# Editing a minibinder against a bacterial GIY-YIG domain-containing protein

Target, a bacterial GIY-YIG domain-containing protein: MAYFVYILRTSSNTLYTGQTSNLGRRLKDHKEKSSRSAKYIRYFPSFELVYTETFPSRIGAMRRELQLKRWPKAKKEALISSDLKLLKEL

Starting binder: SDPLFERLKREVRRRLRRHVAAARAAGGSIENIGNAFAAVIVEAEELAYAYAESPERARRVDQALNRRLLRRLNLAIAGKATDSSFDILE

Predicted starting complex, target first:
Amino acid sequence: MAYFVYILRTSSNTLYTGQTSNLGRRLKDHKEKSSRSAKYIRYFPSFELVYTETFPSRIGAMRRELQLKRWPKAKKEALISSDLKLLKEL
Amino acid sequence: SDPLFERLKREVRRRLRRHVAAARAAGGSIENIGNAFAAVIVEAEELAYAYAESPERARRVDQALNRRLLRRLNLAIAGKATDSSFDILE
């Protein structure tokens, strides 16, 4: 079973980092703005999924999620664009 | 032109078409389509690491495939996907 760390880009060009074991259901929850959706995402008209990373364990995904949440936006943008040189500098 | 990347694009396209066809047969909800993409994301990563000559090259190829997959998934999230939307093109 795979676990996902993901980044959503909101319609206001802000970034949200999350973790899930069921990507399809999580995207459905966010799109439908259900009570299971993140409060932050519900404030925006729309979003895009701009990054995913997979893990064999929930603990690994949780650690990565916490790490990415601490990163400044520019560093997350480098990760999203796959600019490994810039990412190392940030 | 990257021969490894081009070869893996063709294989990932075949897998995406199969998974999406199955998801549509099951109802074609955003949850079903999202989970079809989740499966292909995992499979693409496995293919990149199986065929690349180094972990760094595998990571770069995986990231490039991932970006293409996410662009297509975002069309589905937005309600703009067509059957041809799931081809991975140059």
């Amino acid at each position: 079973m795979a676990y996902f760390v993901y980044i959503l880009r909101t319609s206001s060009n802000t970034l949200y980092t999350g973790q899930t074991s069921n990507l399809g259901r999580r995207l459905k929850d966010h799109k439908e703005k259900s009570s299971r959706s993140a409060k932050y995402i519900r404030y925006f008209p729309s979003f895009e999924l701009v990054y995913t990373e997979t893990f064999p364990s929930r603990i690994g995904a949780m650690r990565r999620e916490l790490q990415l949440k601490r990163w400044p936006k520019a560093k997350k943008e480098a990760l999203i664009s796959s600019d490994l040189k810039l990412l190392k500098e940030l | 032109s990257d021969p490894l990347f081009e070869r893996l694009k063709r294989e990932v396209r075949r897998r995406l078409r199969r998974h999406v066809a199955a998801a549509r047969a099951a109802g074609g909800s955003i949850e079903n389509i999202g989970n079809a993409f989740a499966a292909v994301i995992v499979e693409a990563e496995e293919l990149a690491y199986a065929y690349a000559e180094s972990p760094e090259r595998a990571r770069r190829v995986d990231q490039a495939l991932n970006r293409r997959l996410l662009r297509r998934l975002n069309l589905a999230i937005a309600g703009k996907a067509t059957d041809s939307s799931f081809d991975i093109l140059e």

All structures and binding calls here came from prediction, not measurement.

## Trial 1: N66D, R67M, L70I

For the binder edits N66D, R67M and L70I, computed binding was much weaker than for the starting design, which remained the reference (the best design so far). In helix 3, N66 and R67 had hydrogen-bonded to target T52 and S82 respectively, while L70 lay across target strand residues L49, V50, Y51 and T52. The variant had no reliable pose, and no single edit could be blamed.

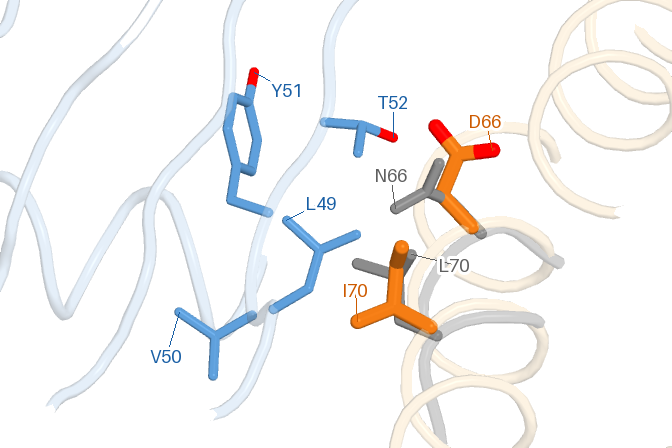
L70I and N66D overlaid on the reference pose near target L49–T52, with old side chains gray, new ones orange and target residues blue. The close-ups each come from a single predicted structure, whose polar contacts are dashed; the discussion ignores those that don't recur across predictions.

## Trial 2: N74I

Predicted binding under N74I was severely impaired. N74, in helix 3, had rested against target E48 and L49 and hydrogen-bonded to the L49 backbone. An isoleucine side chain cannot make that bond, which may be why no convincing complex emerged.

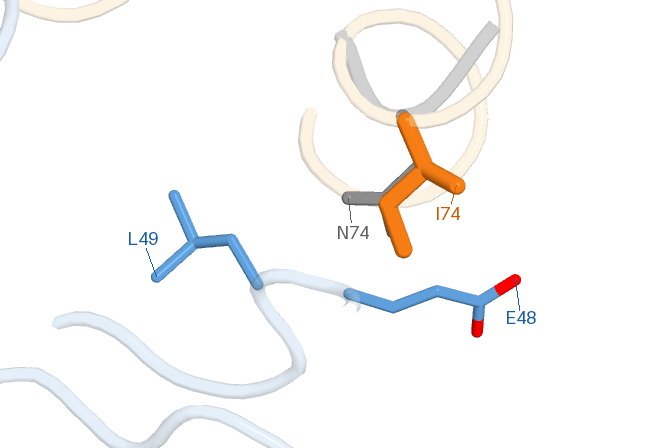
N74I overlaid on the reference pose beside target E48 and L49.

## Trial 3: V42I

The way I read the prediction, V42I was a big loss for binding. V42, in helix 2, had packed against target F4. Isoleucine kept no stable contact, and binder L70 also lost target T52. I suspect the extra carbon disturbed a close fit.

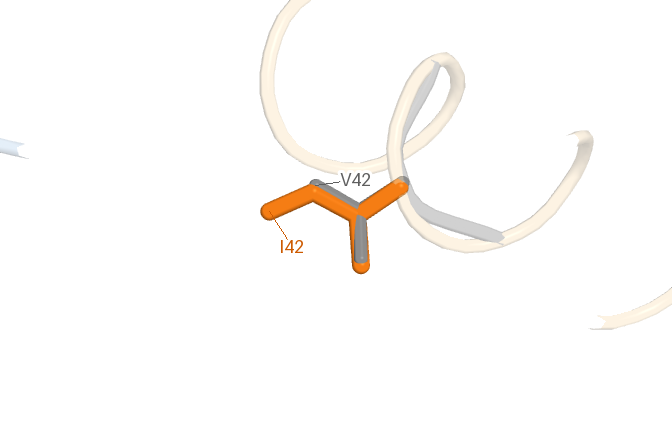
V42I with the reference overlaid on the new pose and no target residue near enough to draw.

## Trial 4: R67Y

With R67Y, predicted affinity fell sharply. The long, flexible arginine had reached S82 in a target loop. A rigid aromatic ring may have suited that spot poorly, though the variant gave no trustworthy pose to check.

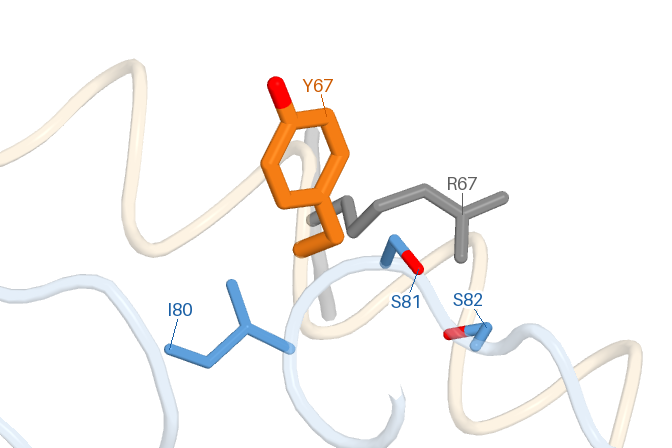
R67Y overlaid on the reference pose near target I80, S81 and S82.

## Trial 5: I77T

For I77T, the computed call was much weaker binding than the reference. I77, in helix 3, had nestled against target L27 and F47, with its backbone hydrogen-bonded to target K31. The variant could not be placed confidently. Smaller, polar threonine probably covered that greasy patch less well.

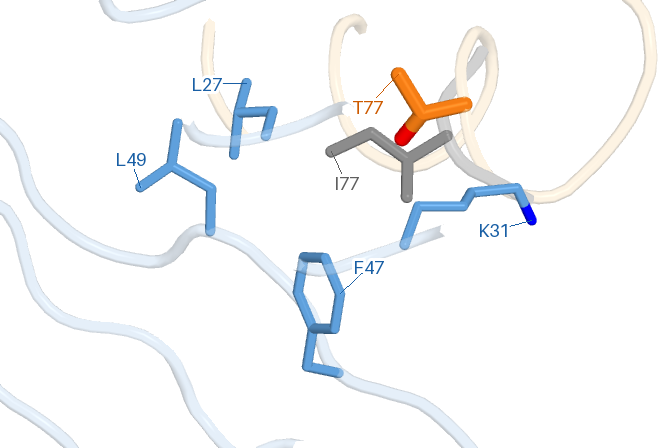
I77T overlaid on the reference pose among target L27, K31, F47 and L49.

## Trial 6: E31Q

Computed binding for E31Q was far weaker. Binder E31, in helix 2, had leaned on target G24, R25 and K28, forming a salt bridge with K28. No dependable pose remained. Since glutamine is similar in shape but neutral, I infer that the negative charge mattered beside these basic residues.

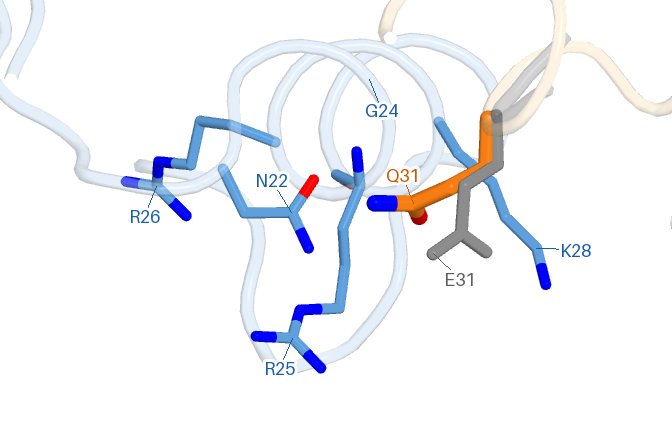
E31Q overlaid on the reference pose near target G24, R25 and K28.

## Trial 7: I30K, R60K, L70E

Under I30K, R60K and L70E, modelled binding was badly impaired. Binder I30, in helix 2, had packed against target K28, and L70 against the strand. Now the binder sat differently: K30 grazed target I59, while E70 touched target L66 and formed a salt bridge with target R70. Position 60 made no lasting contact either way. Charging two hydrophobic contact residues plausibly disfavored the original pose.

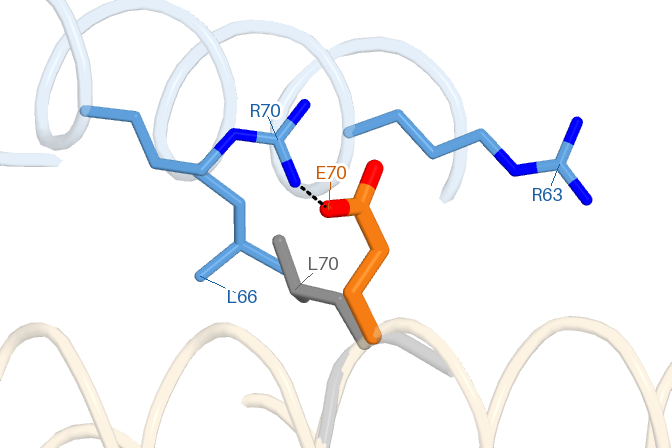
L70E near target R63, L66 and R70, with the reference overlaid on the new pose.

## Trial 8: A38L, L73I, I77L

I read A38L, L73I and I77L as a heavy predicted loss. A38, in helix 2, had tucked against target F4 and L23. L73 had only brushed target L27 and L49, near I77 on target L27 and F47. All stayed hydrophobic, yet no credible pose survived, suggesting that shape mattered at one or more of these sites.

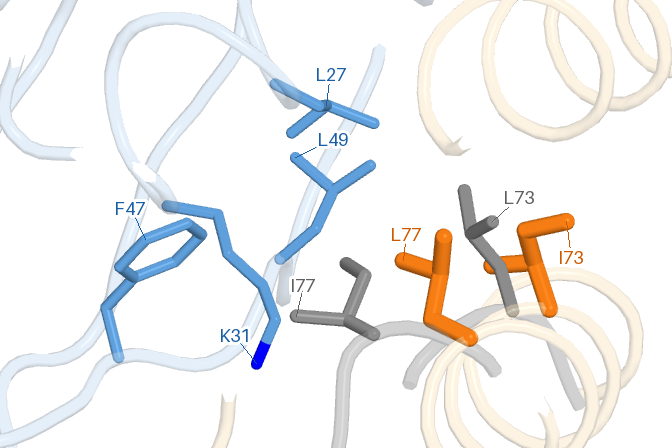
I77L and L73I overlaid on the reference pose near target L27, K31, F47 and L49.

## Trial 9: L70W

With L70W, expected affinity dropped steeply. Leucine had fitted against target L49–T52, whereas the tryptophan variant found no reliable placement. Its double ring was probably too bulky there.

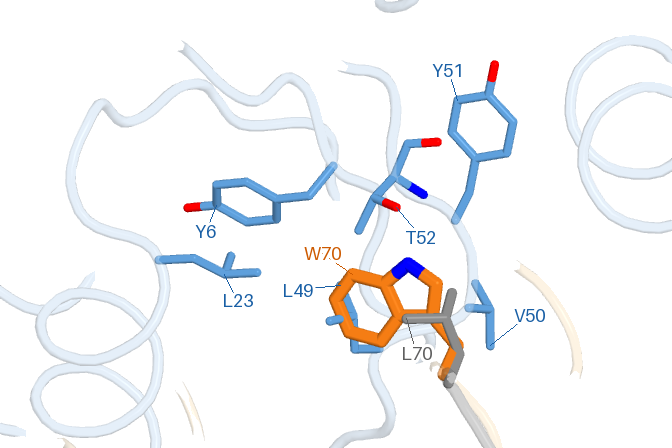
L70W overlaid on the reference pose near target Y6, L23 and L49–T52.

## Trial 10: I30L

The computed call for I30L was improved binding, making this variant the reference. The side chain's packing moved from target K28 to target K31, and binder L73 settled onto target L27. Leucine's different branching may have let the helices seat better while still covering a lysine's hydrocarbon stem.

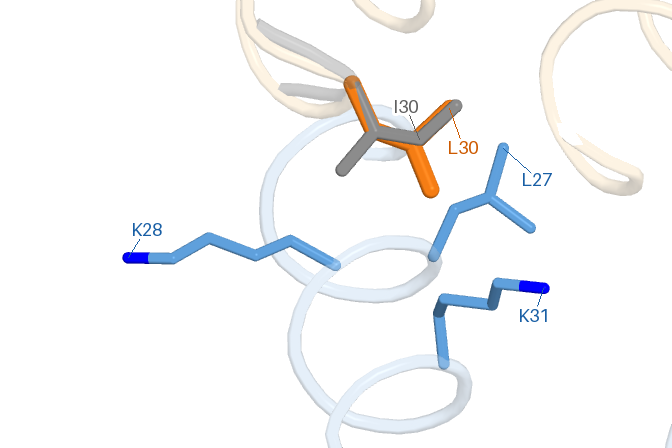
I30L beside target L27, K28 and K31.

## Trial 11: A50S

Computed binding for A50S was weaker than for the I30L reference. Neither residue at this helix 2 position touched the target consistently, so the contacts did not explain it. Serine's lower helix propensity is one possibility.

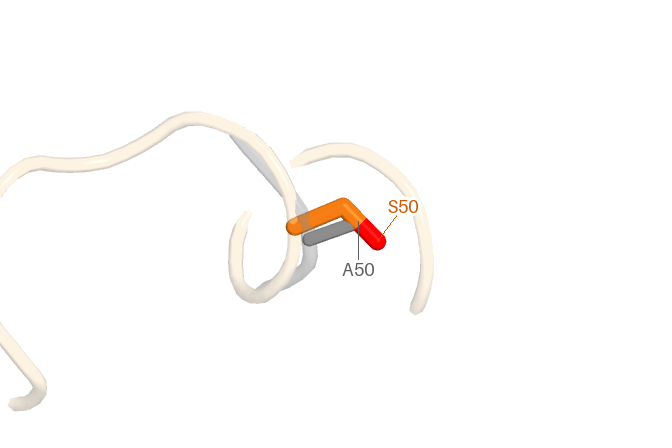
A50S, with no target residue near enough to draw.

## Trial 12: L30I, E45K, R71E

Predicted binding under L30I, E45K and R71E was improved, and all three were carried into the new reference. The restored I30 packed against both target K28 and K31. In helix 2, E45 had hydrogen-bonded to target T54; K45 did so too and also reached its backbone, as lysine can by donating to a carbonyl. Position 71, in helix 3, had no persistent contact before or after. The backbone bond may have helped, but no edit was tested alone.

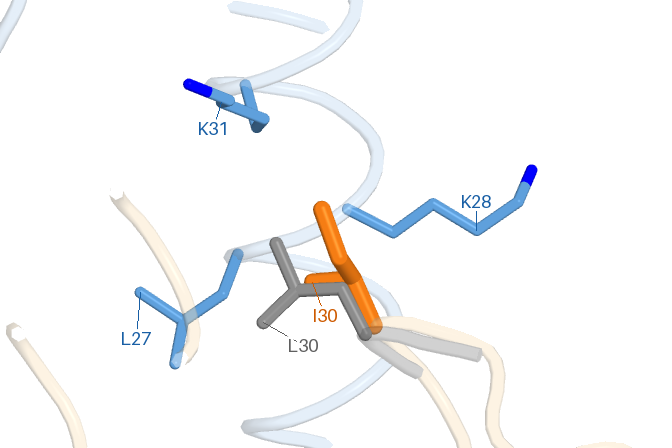
L30I beside target L27, K28 and K31.

## Trial 13: I30E, N35Q, L70F

As I see it, I30E, N35Q and L70F were a large predicted loss. E30 gave up target K28 and formed a salt bridge with target K31, but sat near the like-charged target E32. Q35, in helix 2, kept N35's hydrogen bonds to target N22 and the G24 backbone, and added packing on G24. F70 still covered the strand. However, binder E31 came off target G24 and K28, and binder N66 lost its bond to target T52. Local contacts apparently survived at their neighbors' expense.

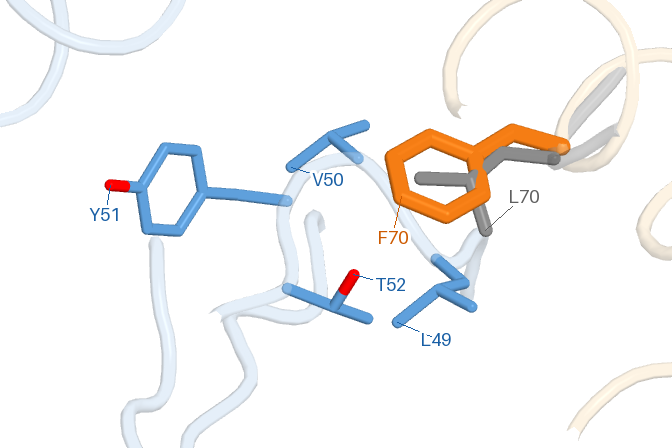
L70F against target L49, V50, Y51 and T52.

## Trial 14: N74Y

With N74Y, predicted affinity fell. Tyrosine kept target E48 but lost L49 and its backbone bond. Binder L73 left target L27, while I77 lost target F47 and traded its hydrogen bond to target K31 for packing. Without the asparagine anchor, this end of helix 3 seemed to slip.

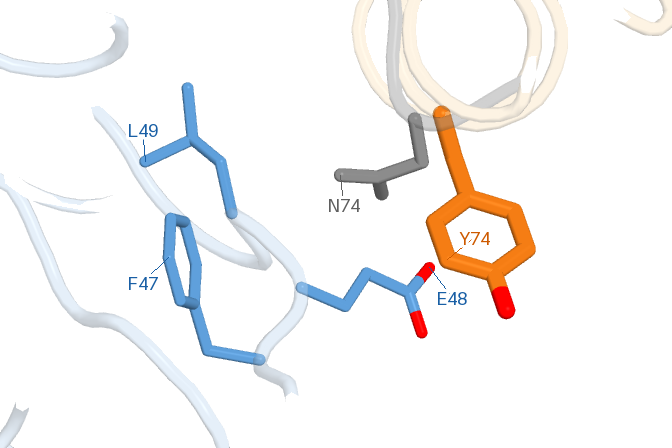
N74Y near target F47, E48 and L49.

## Trial 15: N35L, A38G, L73D

For N35L, A38G and L73D, the computed call was binding far below the reference, with no believable pose. The edits removed the amide that bonded to target N22 and G24, took the methyl off target F4 and L23, and put a charge where leucine had met target L27. Any of these could have hurt.

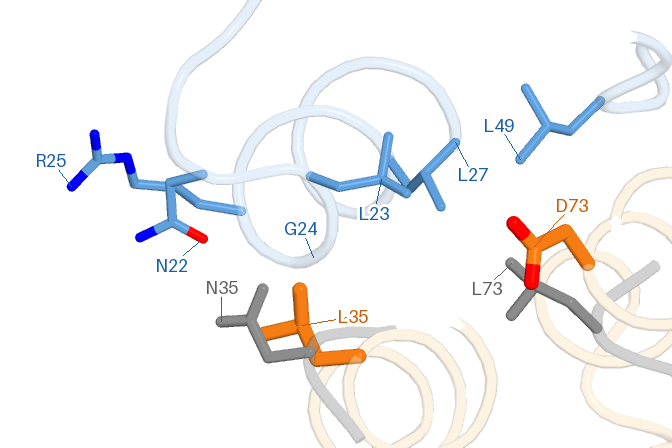
N35L and L73D overlaid on the reference pose near target N22, G24, L27 and L49.

## Trial 16: I41K

Computed binding for I41K was much weaker. I41, in helix 2, had only skimmed target F4, L23, T52 and T54. Lysine packed against target F4, T52 and E53 and hydrogen-bonded to T52, while binder E31 gained a salt bridge with target R25. But binder K45 lost a bond to target T54, and binder R59 and L73 left target L84 and L27 respectively. Accommodating the lysine probably cost more than it earned.

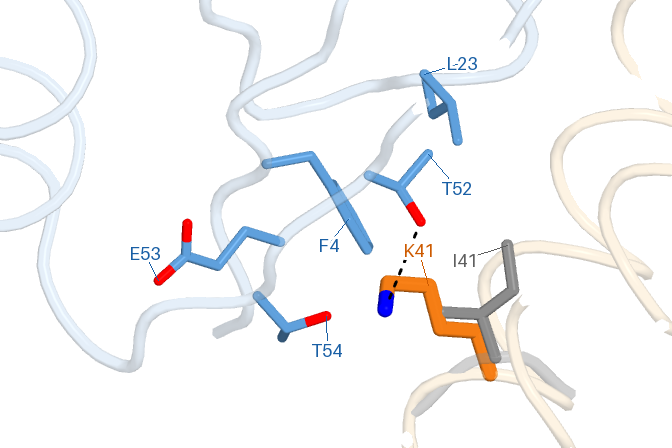
I41K among target F4, L23, T52, E53 and T54.

## Trial 17: E31Q, R59Y, N74L

Modelled binding under E31Q, R59Y and N74L was greatly impaired, and the pose was uncertain. Binder E31 lost its charge beside target R25 and K28, and N74 lost the amide that held the target L49 backbone. Both positions had already proved sensitive, so little could be learned about replacing R59, the helix 3 residue resting on target L84.

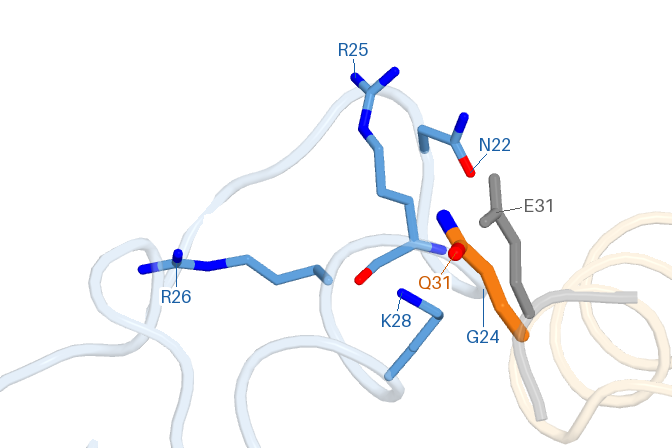
E31Q overlaid on the reference pose near target G24, R25 and K28.

## Trial 18: N74T

I took N74T as a predicted loss for binding. Threonine touched only target E48, its hydroxyl presumably too short in reach for the L49 backbone. Binder I77 gained packing on target K31 but lost F47, and binder R59 and L73 lost target L84 and L27. Polarity alone seemed insufficient.

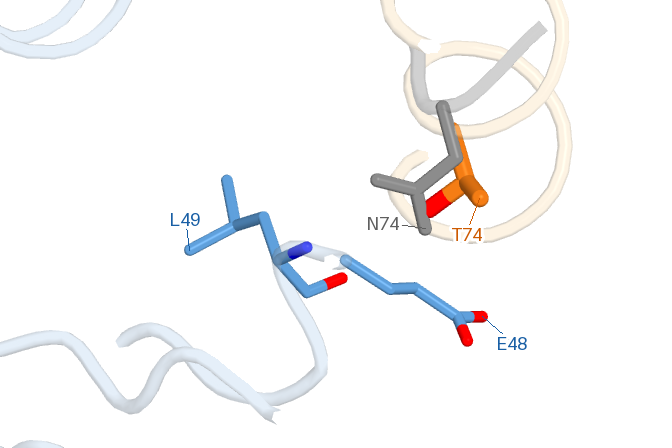
N74T beside target E48 and L49.

## Trial 19: E31Y, R59V, N74Y

With E31Y, R59V and N74Y, predicted affinity plunged and no clear pose was found. Binder E31 had lain against target G24, R25 and K28, R59 against target L84, and N74 against target E48 and L49. N74Y alone had cost less, so the other edits probably added to the damage.

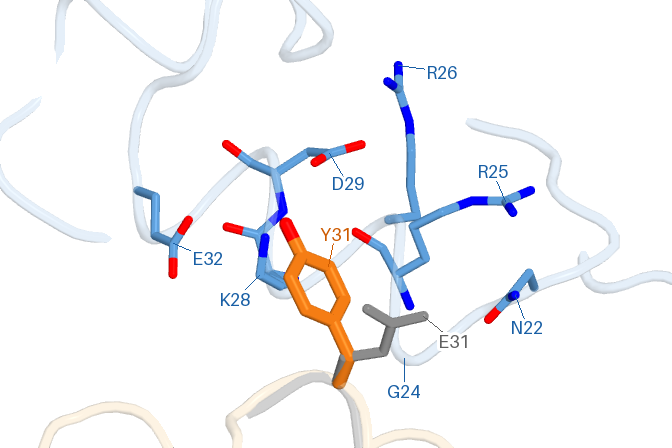
E31Y overlaid on the reference pose near target G24, R25, K28 and D29.

## What this target wants from a binder

The best design came from trial 12: SDPLFERLKREVRRRLRRHVAAARAAGGSIENIGNAFAAVIVEAKELAYAYAESPERARRVDQALNRRLLERLNLAIAGKATDSSFDILE

It differed from the start only by E45K and R71E, since I30L had been reversed. It was predicted to bind far better than the start, with a confidently modelled interface.

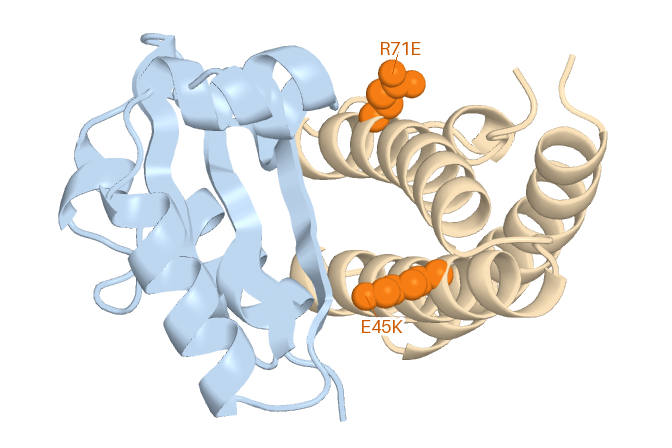
The final complex, target pale blue and binder pale orange, with side chains that differ from the start as orange spheres.

On binder helix 2, the predictions favored isoleucine or leucine at 30 against the target's lysines, and glutamate at 31 beside target R25 and K28. The best design kept N35 bonding to target N22 and G24, and compact A38 and V42 against target F4. K45 reached the target T54 backbone, though its benefit was never separated from the accompanying edits.

On helix 3, they favored asparagine at 74 for the target L49 backbone, leucine at 70 across the strand, and hydrophobic L73 and I77 over the target L27/F47 patch. N66 bonded to target T52 and R59 rested on target L84, but neither was edited alone.

The predictions argued against neutralizing E31, replacing N74, enlarging V42, or introducing tryptophan at 70, threonine at 77, lysine at 41, tyrosine at 67 or serine at 50. A new salt bridge or hydrogen bond did not assure better predicted binding when established contacts were lost along the way.